# Side-chain swaps in a nanobody against (R)-2-hydroxyglutarate dehydrogenase

The target is (R)-2-hydroxyglutarate dehydrogenase (hgdH) from Acidaminococcus fermentans.

Target sequence: MKVLCYGVRDVELPIFEACNKEFGYDIKCVPDYLNTKETAEMAAGFDAVILRGNCFANKQNLDIYKKLGVKYILTRTAGTDHIDKEYAKELGFPMAFVPRYSPNAIAELAVTQAMMLLRHTAYTTSRTAKKNFKVDAFMFSKEVRNCTVGVVGLGRIGRVAAQIFHGMGATVIGEDVFEIKGIEDYCTQVSLDEVLEKSDIITIHAPYIKENGAVVTRDFLKKMKDGAILVNCARGQLVDTEAVIEAVESGKLGGYGCDVLDGEASVFGKDLEGQKLENPLFEKLVDLYPRVLITPHLGSYTDEAVKNMVEVSYQNLKDLAETGDCPNKIK

Starting nanobody sequence: QVQLQESGGGLVQPGSSLRLSCAASGFDFSYYGMAWVRQAPGKGPEWVSSISYSGTRTWYATSVKGRFSISRDNPSKTLYLQMNSLRPEDSAVYYCARAIQVNEGYTYDYRGQGTQVTVSS

Predicted complex (target, then binder):
């Protein structure tokens, strides 16, 4: 079976090859995304494609795939909105996705940002990189074992974050829309108000549900402890960015860390060094370093996450080819 | 089997109040967030209001905020929607829905017949 894999970075190539040892596909990995007629035509002679989120399986590209004899459409993503699912079904394409690949990768990044803010390591190491070894009062820190950590959202990722902070000796409390069973050894489930009132560190692991709106509002921030740390490695839309900037500037937040921004496509993935950013809120966030830490959507850019995306995609193809079905089939 | 049975709808004049009920069975009601969704003739479904498992957090669509109040009674496995100051545009079939965990969040699953609310003079 011949498989064309789009949007493959050089560092990922060894993982694609290693995972293929158990499947034996004839794979071709390209850095290109499915976004033009020309990149759709690259699938000539291939039985299956593996897409990324920047690949667009729109009607035009699906028509090309049908003419070329492509049989299977896989995506190594949890989101599927880049595929015209209705039209793909009309053309008879079986489709599958990767619903989960590493809750640990995202939780670890959130913990890392929180600890960098708590222990002032961005501030301190940026100074020592310039040969300044003076110790000042801004470097004085509270130990995490003396902190209460609030986890908003107790799904798979939030539970891993809670477990890590508990293992570090913190008191961990959390909130969710659901009653979460089986967490009692490492997390006490409480109301959102209690998380806000008690937490020295709050980490956001809730989904973005359009009907519910943002979680972190001006009211949310007002109820937080003075000088508390906030981290968002979930979805940019969960946070009112202007409200967070105001809270950092006033000292209400002691620090803010994020791996996501609402509107991040305008900056993430780009080298904008020396340039003024078009979005003035993003310009302000960057200016607040080191009290604000921004990573550019790296939560799943890890060895284990990429391995899982690729292995699940290869298994999905095997299941579809052998049985016409798979657990991760796009309906 | 999950069952959601809506009641309390009717024909009323503008400015009136109604209280909708939803009797739930076939699942552990107290573990789940719940919602009300409505559908007017010729329109797609519209989310109205949601409530967390414990009842401590509530959300409302802008069109109903301040007029509608969602509540729940976990011992009786019942979801409520108090609708005050009803307007003609509130006319719809109202469905109660259960939050269902999906990959990176949750969605609302509604299975009942719904209850008709008609607001006209």
């Amino acid at each position: 079976m011949k498989v064309l894999c789009y949007g493959v970075r050089d560092v990922e190539l060894p993982i694609f090859e290693a995972c293929n040892k158990e499947f034996g596909y004839d794979i071709k990995c390209v850095p290109d995304y499915l976004n033009t007629k020309e990149t759709a035509e690259m699938a000539a002679g291939f039985d299956a494609v593996i897409l990324r989120g920047n690949c667009f399986a729109n009607k035009q590209n699906l028509d090309i795939y049908k003419k070329l004899g492509v049989k299977y459409i896989l995506t190594r993503t949890a989101g599927t909105d880049h595929i015209d699912k209705e039209y793909a079904k009309e053309l008879g394409f079986p489709m599958a996705f990767v619903p989960r690949y590493s809750p640990n990768a995202i939780a670890e990044l959130a913990v890392t940002q929180a600890m960098m803010l708590l222990r002032h390591t961005a501030y301190t190491t940026s100074r020592t990189a310039k040969k300044n070894f003076k110790v000042d009062a801004f470097m004085f820190s509270k130990e995490v074992r003396n902190c209460t950590v609030g986890v908003v959202g107790l799904g798979r990722i939030g539970r891993v974050a809670a477990q890590i902070f508990h293992g570090m000796g913190a008191t961990v409390i959390g909130e969710d829309v659901f009653e979460i069973k089986g967490i009692e050894d490492y997390c006490t489930q409480v109301s959102l108000d209690e998380v806000l009132e008690k937490s020295d560190i709050i980490t956001i692991h809730a989904p973005y549900i359009k009907e519910n709106g943002a979680v972190v509002t001006r009211d949310f921030l007002k109820k937080m402890k003075d000088g508390a740390i906030l981290v968002n490695c979930a979805r940019g839309q969960l946070v009112d960015t202007e409200a967070v900037i105001e809270a950092v500037e006033s000292g209400k937040l002691g620090g803010y860390g994020c791996d996501v921004l609402d509107g991040e496509a305008s900056v993430f993935g780009k080298d904008l060094e020396g340039q003024k950013l078009e979005n003035p809120l993003f310009e302000k966030l960057v200016d607040l370093y080191p009290r604000v830490l921004i990573t550019p959507h790296l939560g799943s850019y890890t060895d284990e996450a990429v391995k899982n995306m690729v292995e699940v995609s290869y298994q999905n193809l095997k299941d579809l080819a052998e049985t016409g079905d798979c657990p991760n089939k796009i309906k | 089997q999950v069952q959601l049975q809506e009641s309390g709808g009717g024909l009323v004049q503008p400015g009136s109040s109604l209280r909708l009920s939803c009797a739930a069975s076939g699942f552990d009601f107290s573990y789940y967030g719940m919602a009300w969704v409505r559908q007017a003739p010729g329109k797609g479904p519209e989310w109205v209001s949601s409530i967390s498992y414990s009842g401590t957090r509530t959300w409302y669509a802008t069109s109903v905020k301040g007029r509608f109040s969602i509540s729940r009674d976990n011992p009786s496995k019942t979801l409520y929607l108090q609708m005050n100051s009803l307007r003609p545009e509130d006319s719809a079939v109202y469905y109660c829905a259960r939050a269902i965990q999906v990959n990176e969040g949750y969605t609302y699953d509604y299975r009942g017949q719904g209850t008709q609310v008609t607001v006209s003079s």

The site consists mostly of loops. It includes the target's stretch from Glu175 to Lys181, a segment from Pro207 to Asn212, and residues such as Ala78, Phe97, Pro99 and Arg235. Numbering is sequential along each chain and follows no antibody scheme.

Every structure and every verdict on binding here comes from a computed model of the interface, not from measurement. Each variant is made from, and compared with, the parent sequence, meaning the best design up to that point.

## 1. Ala99 to Phe

What happens when the binder's Ala99, in CDR3, becomes a large aromatic phenylalanine?

Result: Predicted binding is about the same. Ala99 rests against the target's Phe178. Phe99 keeps that contact and also reaches the target's Val177, as the binder's Trp59 now does. The added contacts bring no clear benefit, and the parent sequence stays as it is.

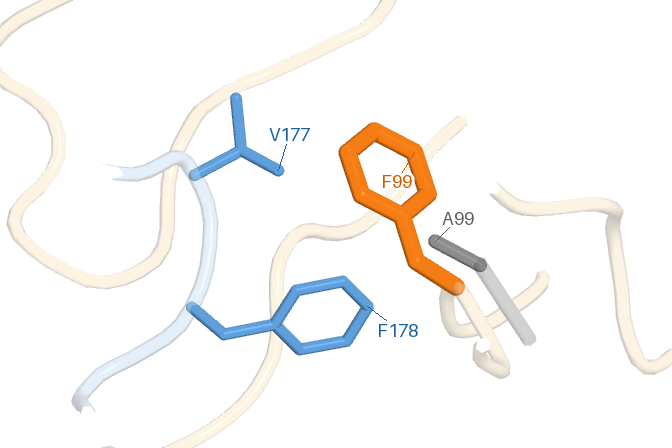
Ala99 to Phe beside the target's Val177 and Phe178, with the old side chain gray, the new one orange and target residues blue. In every panel, a dashed line is a polar contact in that particular model; a bond that most other predictions lack is treated as absent in the text.

## 2. Asn103 to Phe

Further along the binder's CDR3, how does swapping polar Asn103 to Phe fare?

Result: There is neither a predicted gain nor a loss. Asn103 lies against the target's Pro99, whereas Phe103 meets the target's Phe97 instead, and the binder's Ala99 loses touch with Phe178. This looks like an even trade, and the swap is not kept.

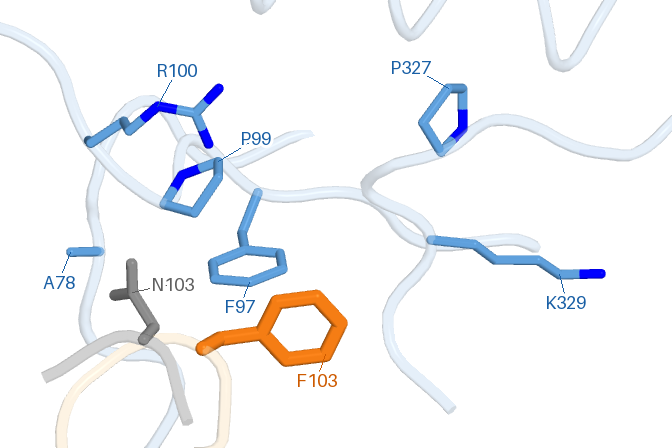
Asn103 to Phe, with target residues including Ala78, Phe97 and Pro99.

## 3. Ala99 to Gln

Suppose the binder's Ala99 becomes glutamine, a longer side chain ending in an amide. What follows?

Result: The swap brings a large predicted loss and is dropped. Alanine contacts the target's Phe178, but the glutamine variant cannot be placed reliably on the target, so its contacts are unknown. A polar amide may be costly to bury beside an aromatic ring without a hydrogen-bond partner.

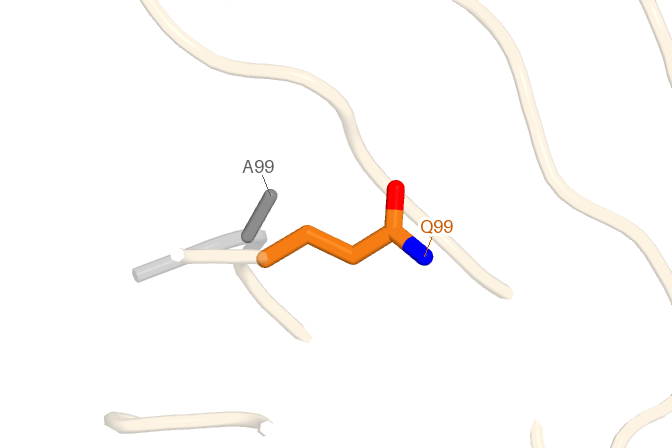
Ala99 to Gln, with the old binder laid onto the new pose and no target residue near enough to draw.

## 4. Ala99 to Met

How does the binder respond to Ala99 to Met, which puts a flexible, nonpolar side chain in CDR3?

Result: This is a large predicted gain, and the variant becomes the parent sequence. Like alanine, Met99 sits against the target's Phe178. The binder's Ser52 and Trp59 now contact the target's Val177, while its Tyr106 loses a hydrogen bond to the target's Asn212.

Methionine plausibly moulds itself to the Phe178 ring in a way that short alanine and rigid phenylalanine cannot, without the polarity of glutamine. The Trp59 contact is unlikely to explain the gain alone, since it also appears with Phe99.

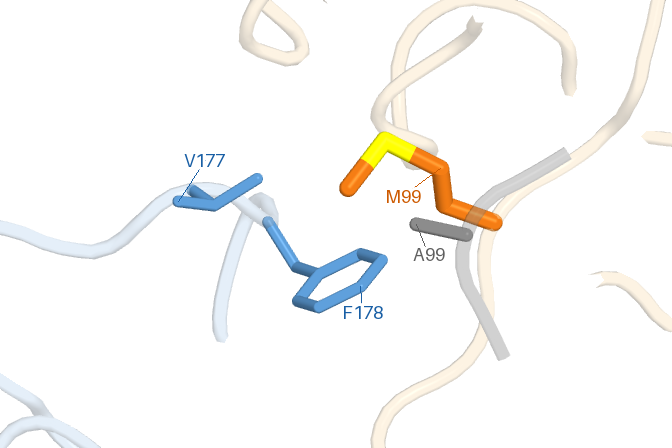
Ala99 to Met beside the target's Val177 and Phe178.

## 5. Arg57 to Lys

Arg57 to Lys exchanges one positive side chain for another in the binder's CDR2. What is the effect?

Result: A large predicted loss follows, so arginine stays. Arg57 forms a salt bridge with the target's Glu175 and leans on its Leu192. With lysine, the model finds no dependable binding arrangement. Charge alone seems insufficient, perhaps because arginine's longer reach and flat guanidinium group are needed to serve both partners.

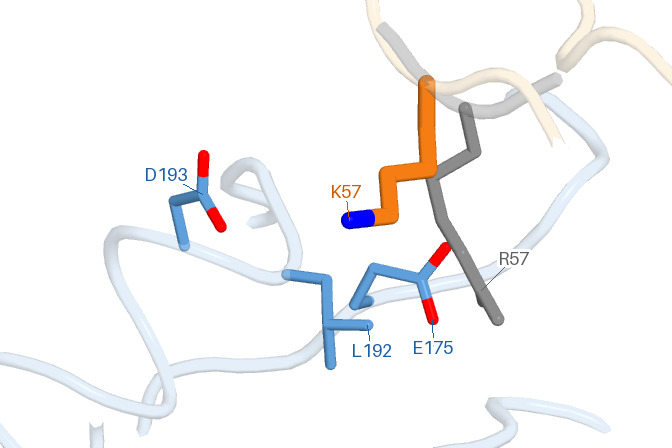
Arg57 to Lys, with the target's Glu175, Leu192 and Asp193.

## 6. Glu104 to Phe

What comes of Glu104 to Phe, replacing an acid in the binder's CDR3 with an aromatic ring?

Result: The variant shows a large predicted loss and is set aside. Glu104 makes a salt bridge with the target's Arg235, which phenylalanine cannot form, and the variant's position on the target is uncertain. The missing charge pair is a likely cause, though the ring's bulk could contribute.

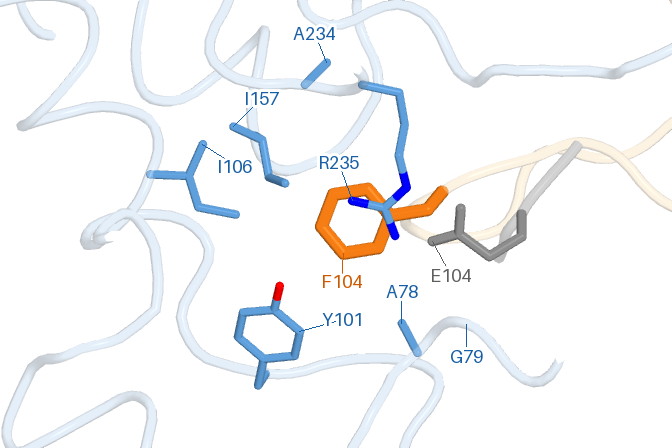
Glu104 to Phe, with target residues including Ala78, Gly79 and Arg235.

## 7. Gly33 to Thr and Thr56 to Val

How does the binder fare with Gly33 to Thr in CDR1 and Thr56 to Val in CDR2?

Result: Together they give a large predicted loss, and neither is kept. In the parent sequence, Gly33 only grazes the target's Val177 and Phe178, and Thr56 has no consistent contact with the target. No trustworthy complex emerges for the variant. A branched threonine might crowd the space at position 33, but either swap could be responsible.

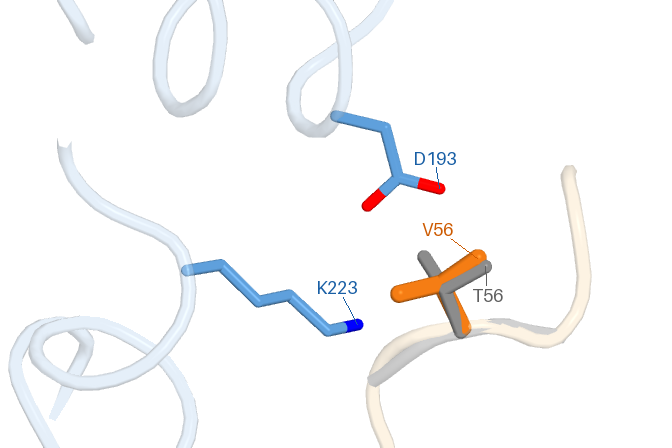
Thr56 to Val, with the old binder laid onto the new pose and the target's Asp193 and Lys223 drawn.

## 8. Gly33 to Ala and Asn103 to Pro

What about Gly33 to Ala in the binder's CDR1, paired with Asn103 to Pro in CDR3?

Result: The pair yields a large predicted gain, and both swaps enter the parent sequence. Ala33 settles against the target's Val177 and Phe178, which glycine hardly reaches. Before the swap, Asn103 contacts the target's Phe97 and Pro99 and hydrogen-bonds to the Pro99 backbone. Pro103 keeps both contacts without that bond.

Alanine's methyl group may fill a small gap, and proline may stiffen CDR3 in a suitable shape. Neither swap is tested alone, so the credit cannot be divided.

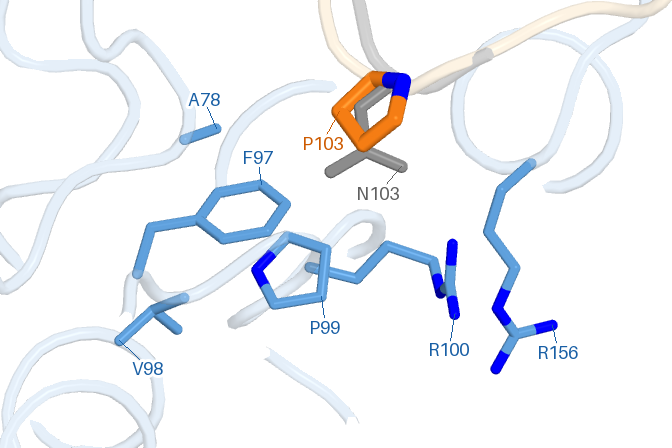
Asn103 to Pro, with target residues including Phe97, Val98 and Pro99.

## 9. Gln101 to His

Does swapping the binder's Gln101 to His, in CDR3, change anything?

Result: The prediction is essentially level, and Gln101 remains. Glutamine just brushes the target's Gly155 and Phe178, while histidine makes fuller contact with Phe178. Elsewhere, the binder's Tyr53 gains contact with the target's Gln189, but its Glu104 leaves the target's Ala78 and comes near the like-charged Asp81. These effects may cancel.

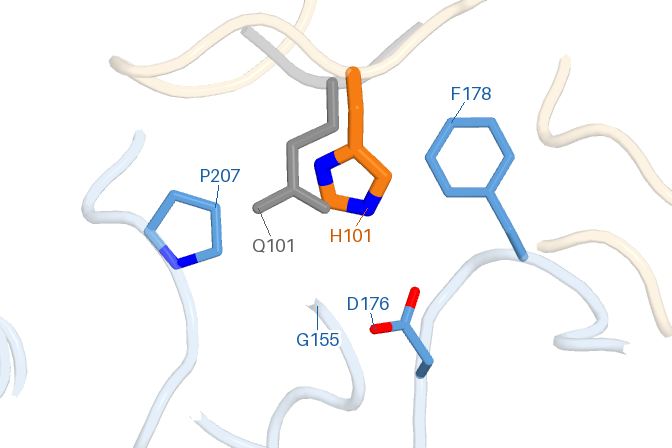
Gln101 to His, with the target's Gly155, Asp176, Phe178 and Pro207.

## 10. Gln101 to Asn

Gln101 to Asn shortens the same binder side chain by one carbon. How does it compare?

Result: It produces a predicted loss and is not carried forward. Asn101 contacts the target's Phe178, the binder's Tyr31 gains a hydrogen bond to the target's Lys181, and its Glu104 trades the target's Ala78 and Gly79 for Phe97. The binder's Arg57 also fits less closely against the target's Glu175. The shorter amide may shift how the binder sits, but these mixed changes do not single out a cause.

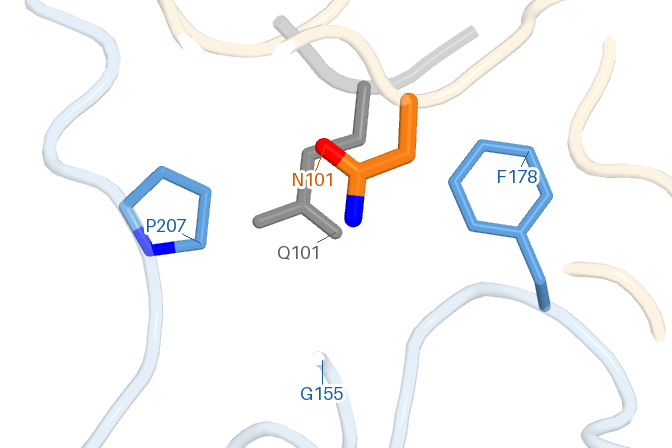
Gln101 to Asn, with the target's Gly155, Phe178 and Pro207.

## 11. Gln101 to Arg

What does Gln101 to Arg do, placing a long, positive side chain at this binder position?

Result: There is a slight predicted gain, and Arg101 joins the parent sequence. Arginine lies against the target's Gly155 and Phe178, which glutamine only skims, and forms a salt bridge with the target's Asp176. Histidine and asparagine also reach Phe178 without benefit, so the charge pair is a plausible source of the small advantage.

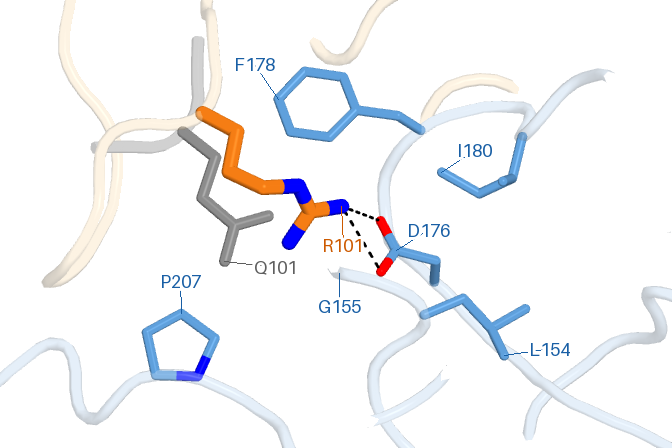
Gln101 to Arg, with target residues including Gly155, Asp176 and Phe178.

## 12. Tyr53 to His

In the binder's CDR2, what is the effect of Tyr53 to His, a smaller and more polar ring?

Result: Predicted binding hardly moves, and the parent sequence keeps tyrosine. Both residues make a backbone-to-backbone hydrogen bond with the target's Val177 and contact its Val177, Phe178 and Glu179. Histidine hydrogen-bonds to the target's Gln189 where tyrosine simply rests on it. Either ring appears able to fill this role.

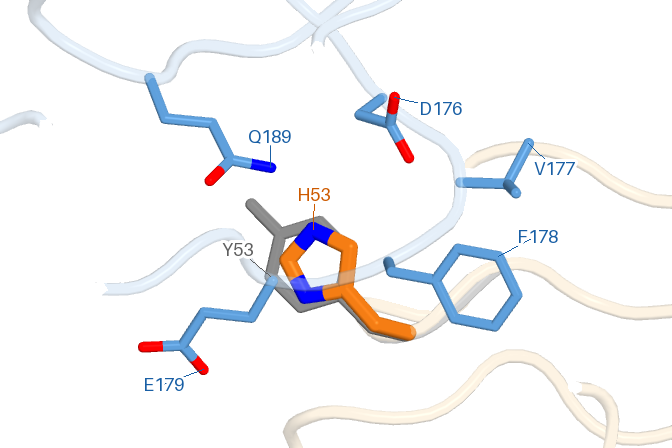
Tyr53 to His, with target residues including Val177, Phe178, Glu179 and Gln189.

## 13. Tyr31 to Asn

How does Tyr31 to Asn fare, exchanging a ring in the binder's CDR1 for a small amide?

Result: No clear predicted gain or loss appears, so Tyr31 stays. Asn31 retains the backbone-to-backbone hydrogen bond and contact with the target's Glu179 but no longer reaches its Lys181. The binder's Arg101 also loses the target's Gly155, and its Glu104 loses Ala78 and Gly79. The backbone bond, which either residue can supply, may matter more here than the ring.

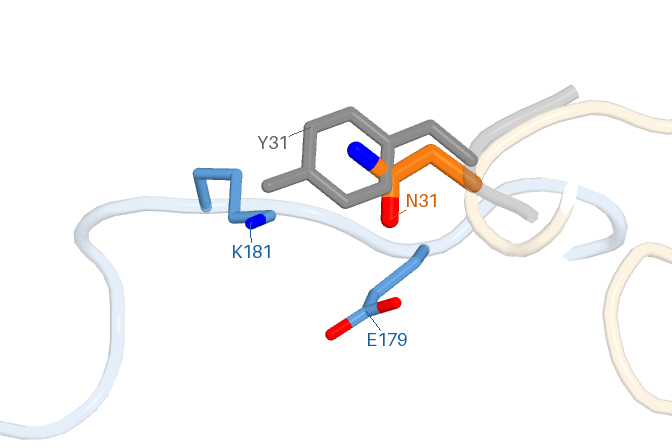
Tyr31 to Asn beside the target's Glu179 and Lys181.

## 14. Tyr106 to Gly

What happens with Tyr106 to Gly, which removes a side chain from the binder's CDR3?

Result: The outcome is a large predicted loss, and tyrosine is retained. Tyr106 spans the target's Val177, Phe178, Pro207 and Ile209, whereas glycine makes only glancing contact with Ile209. The binder's Ala33, Arg101 and Glu104 also lose the target's Val177, Gly155 and Ala78, respectively. A new hydrogen bond from the binder's Tyr31 to the target's Lys181 does not compensate. Removing the ring probably leaves a nonpolar gap and may loosen the loop.

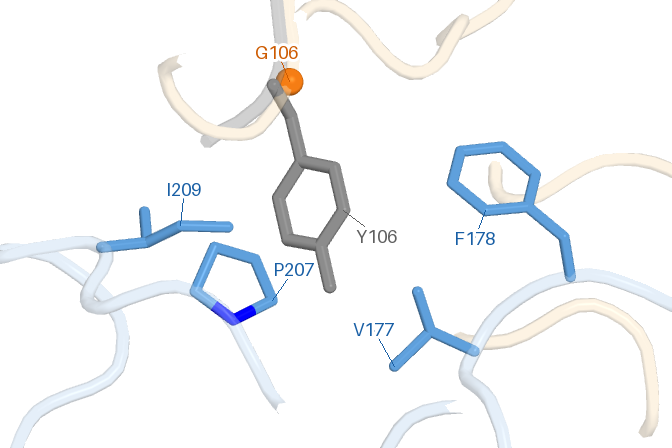
Tyr106 to Gly, with the target's Val177, Phe178, Pro207 and Ile209.

## What this target wants from a binder

The best design overall is variant 11, a large predicted gain over the start. It carries Gly33 to Ala, Ala99 to Met, Gln101 to Arg and Asn103 to Pro.

Final sequence: QVQLQESGGGLVQPGSSLRLSCAASGFDFSYYAMAWVRQAPGKGPEWVSSISYSGTRTWYATSVKGRFSISRDNPSKTLYLQMNSLRPEDSAVYYCARMIRVPEGYTYDYRGQGTQVTVSS

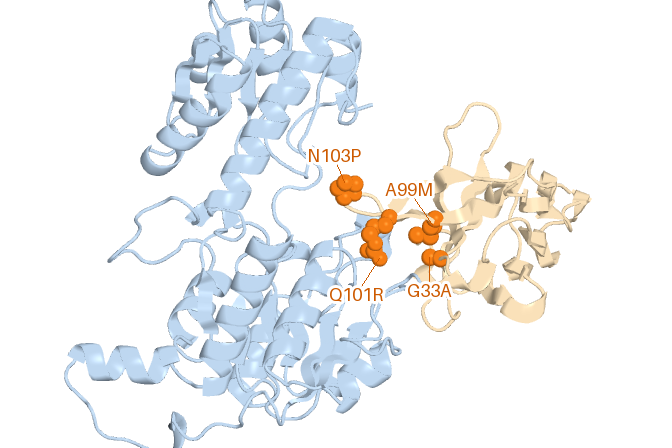
The whole final complex, with the target pale blue, the binder pale orange and side chains that differ from the start as orange spheres.

The predictions favor a snug, largely nonpolar fit around the target's Val177 and Phe178. On the binder, that means flexible methionine at position 99 and the tyrosine ring at 106. Small Ala33 and rigid Pro103 are favored as a pair, with the proline meeting the target's Phe97 and Pro99.

Around this core, the predictions favor matched charges: the binder's Arg57 with the target's Glu175, Glu104 with Arg235 and, more modestly, Arg101 with Asp176. Binder positions 31 and 53 are more forgiving, accepting asparagine and histidine, respectively, with their backbone hydrogen bonds intact.

The predictions argue against glutamine at binder position 99, lysine at 57, phenylalanine at 104, glycine at 106, the combination of Thr33 and Val56 and, less strongly, asparagine at 101. Extra contact alone does not ensure a predicted gain, as each side chain appears to need the shape and charge that suit its patch of the target.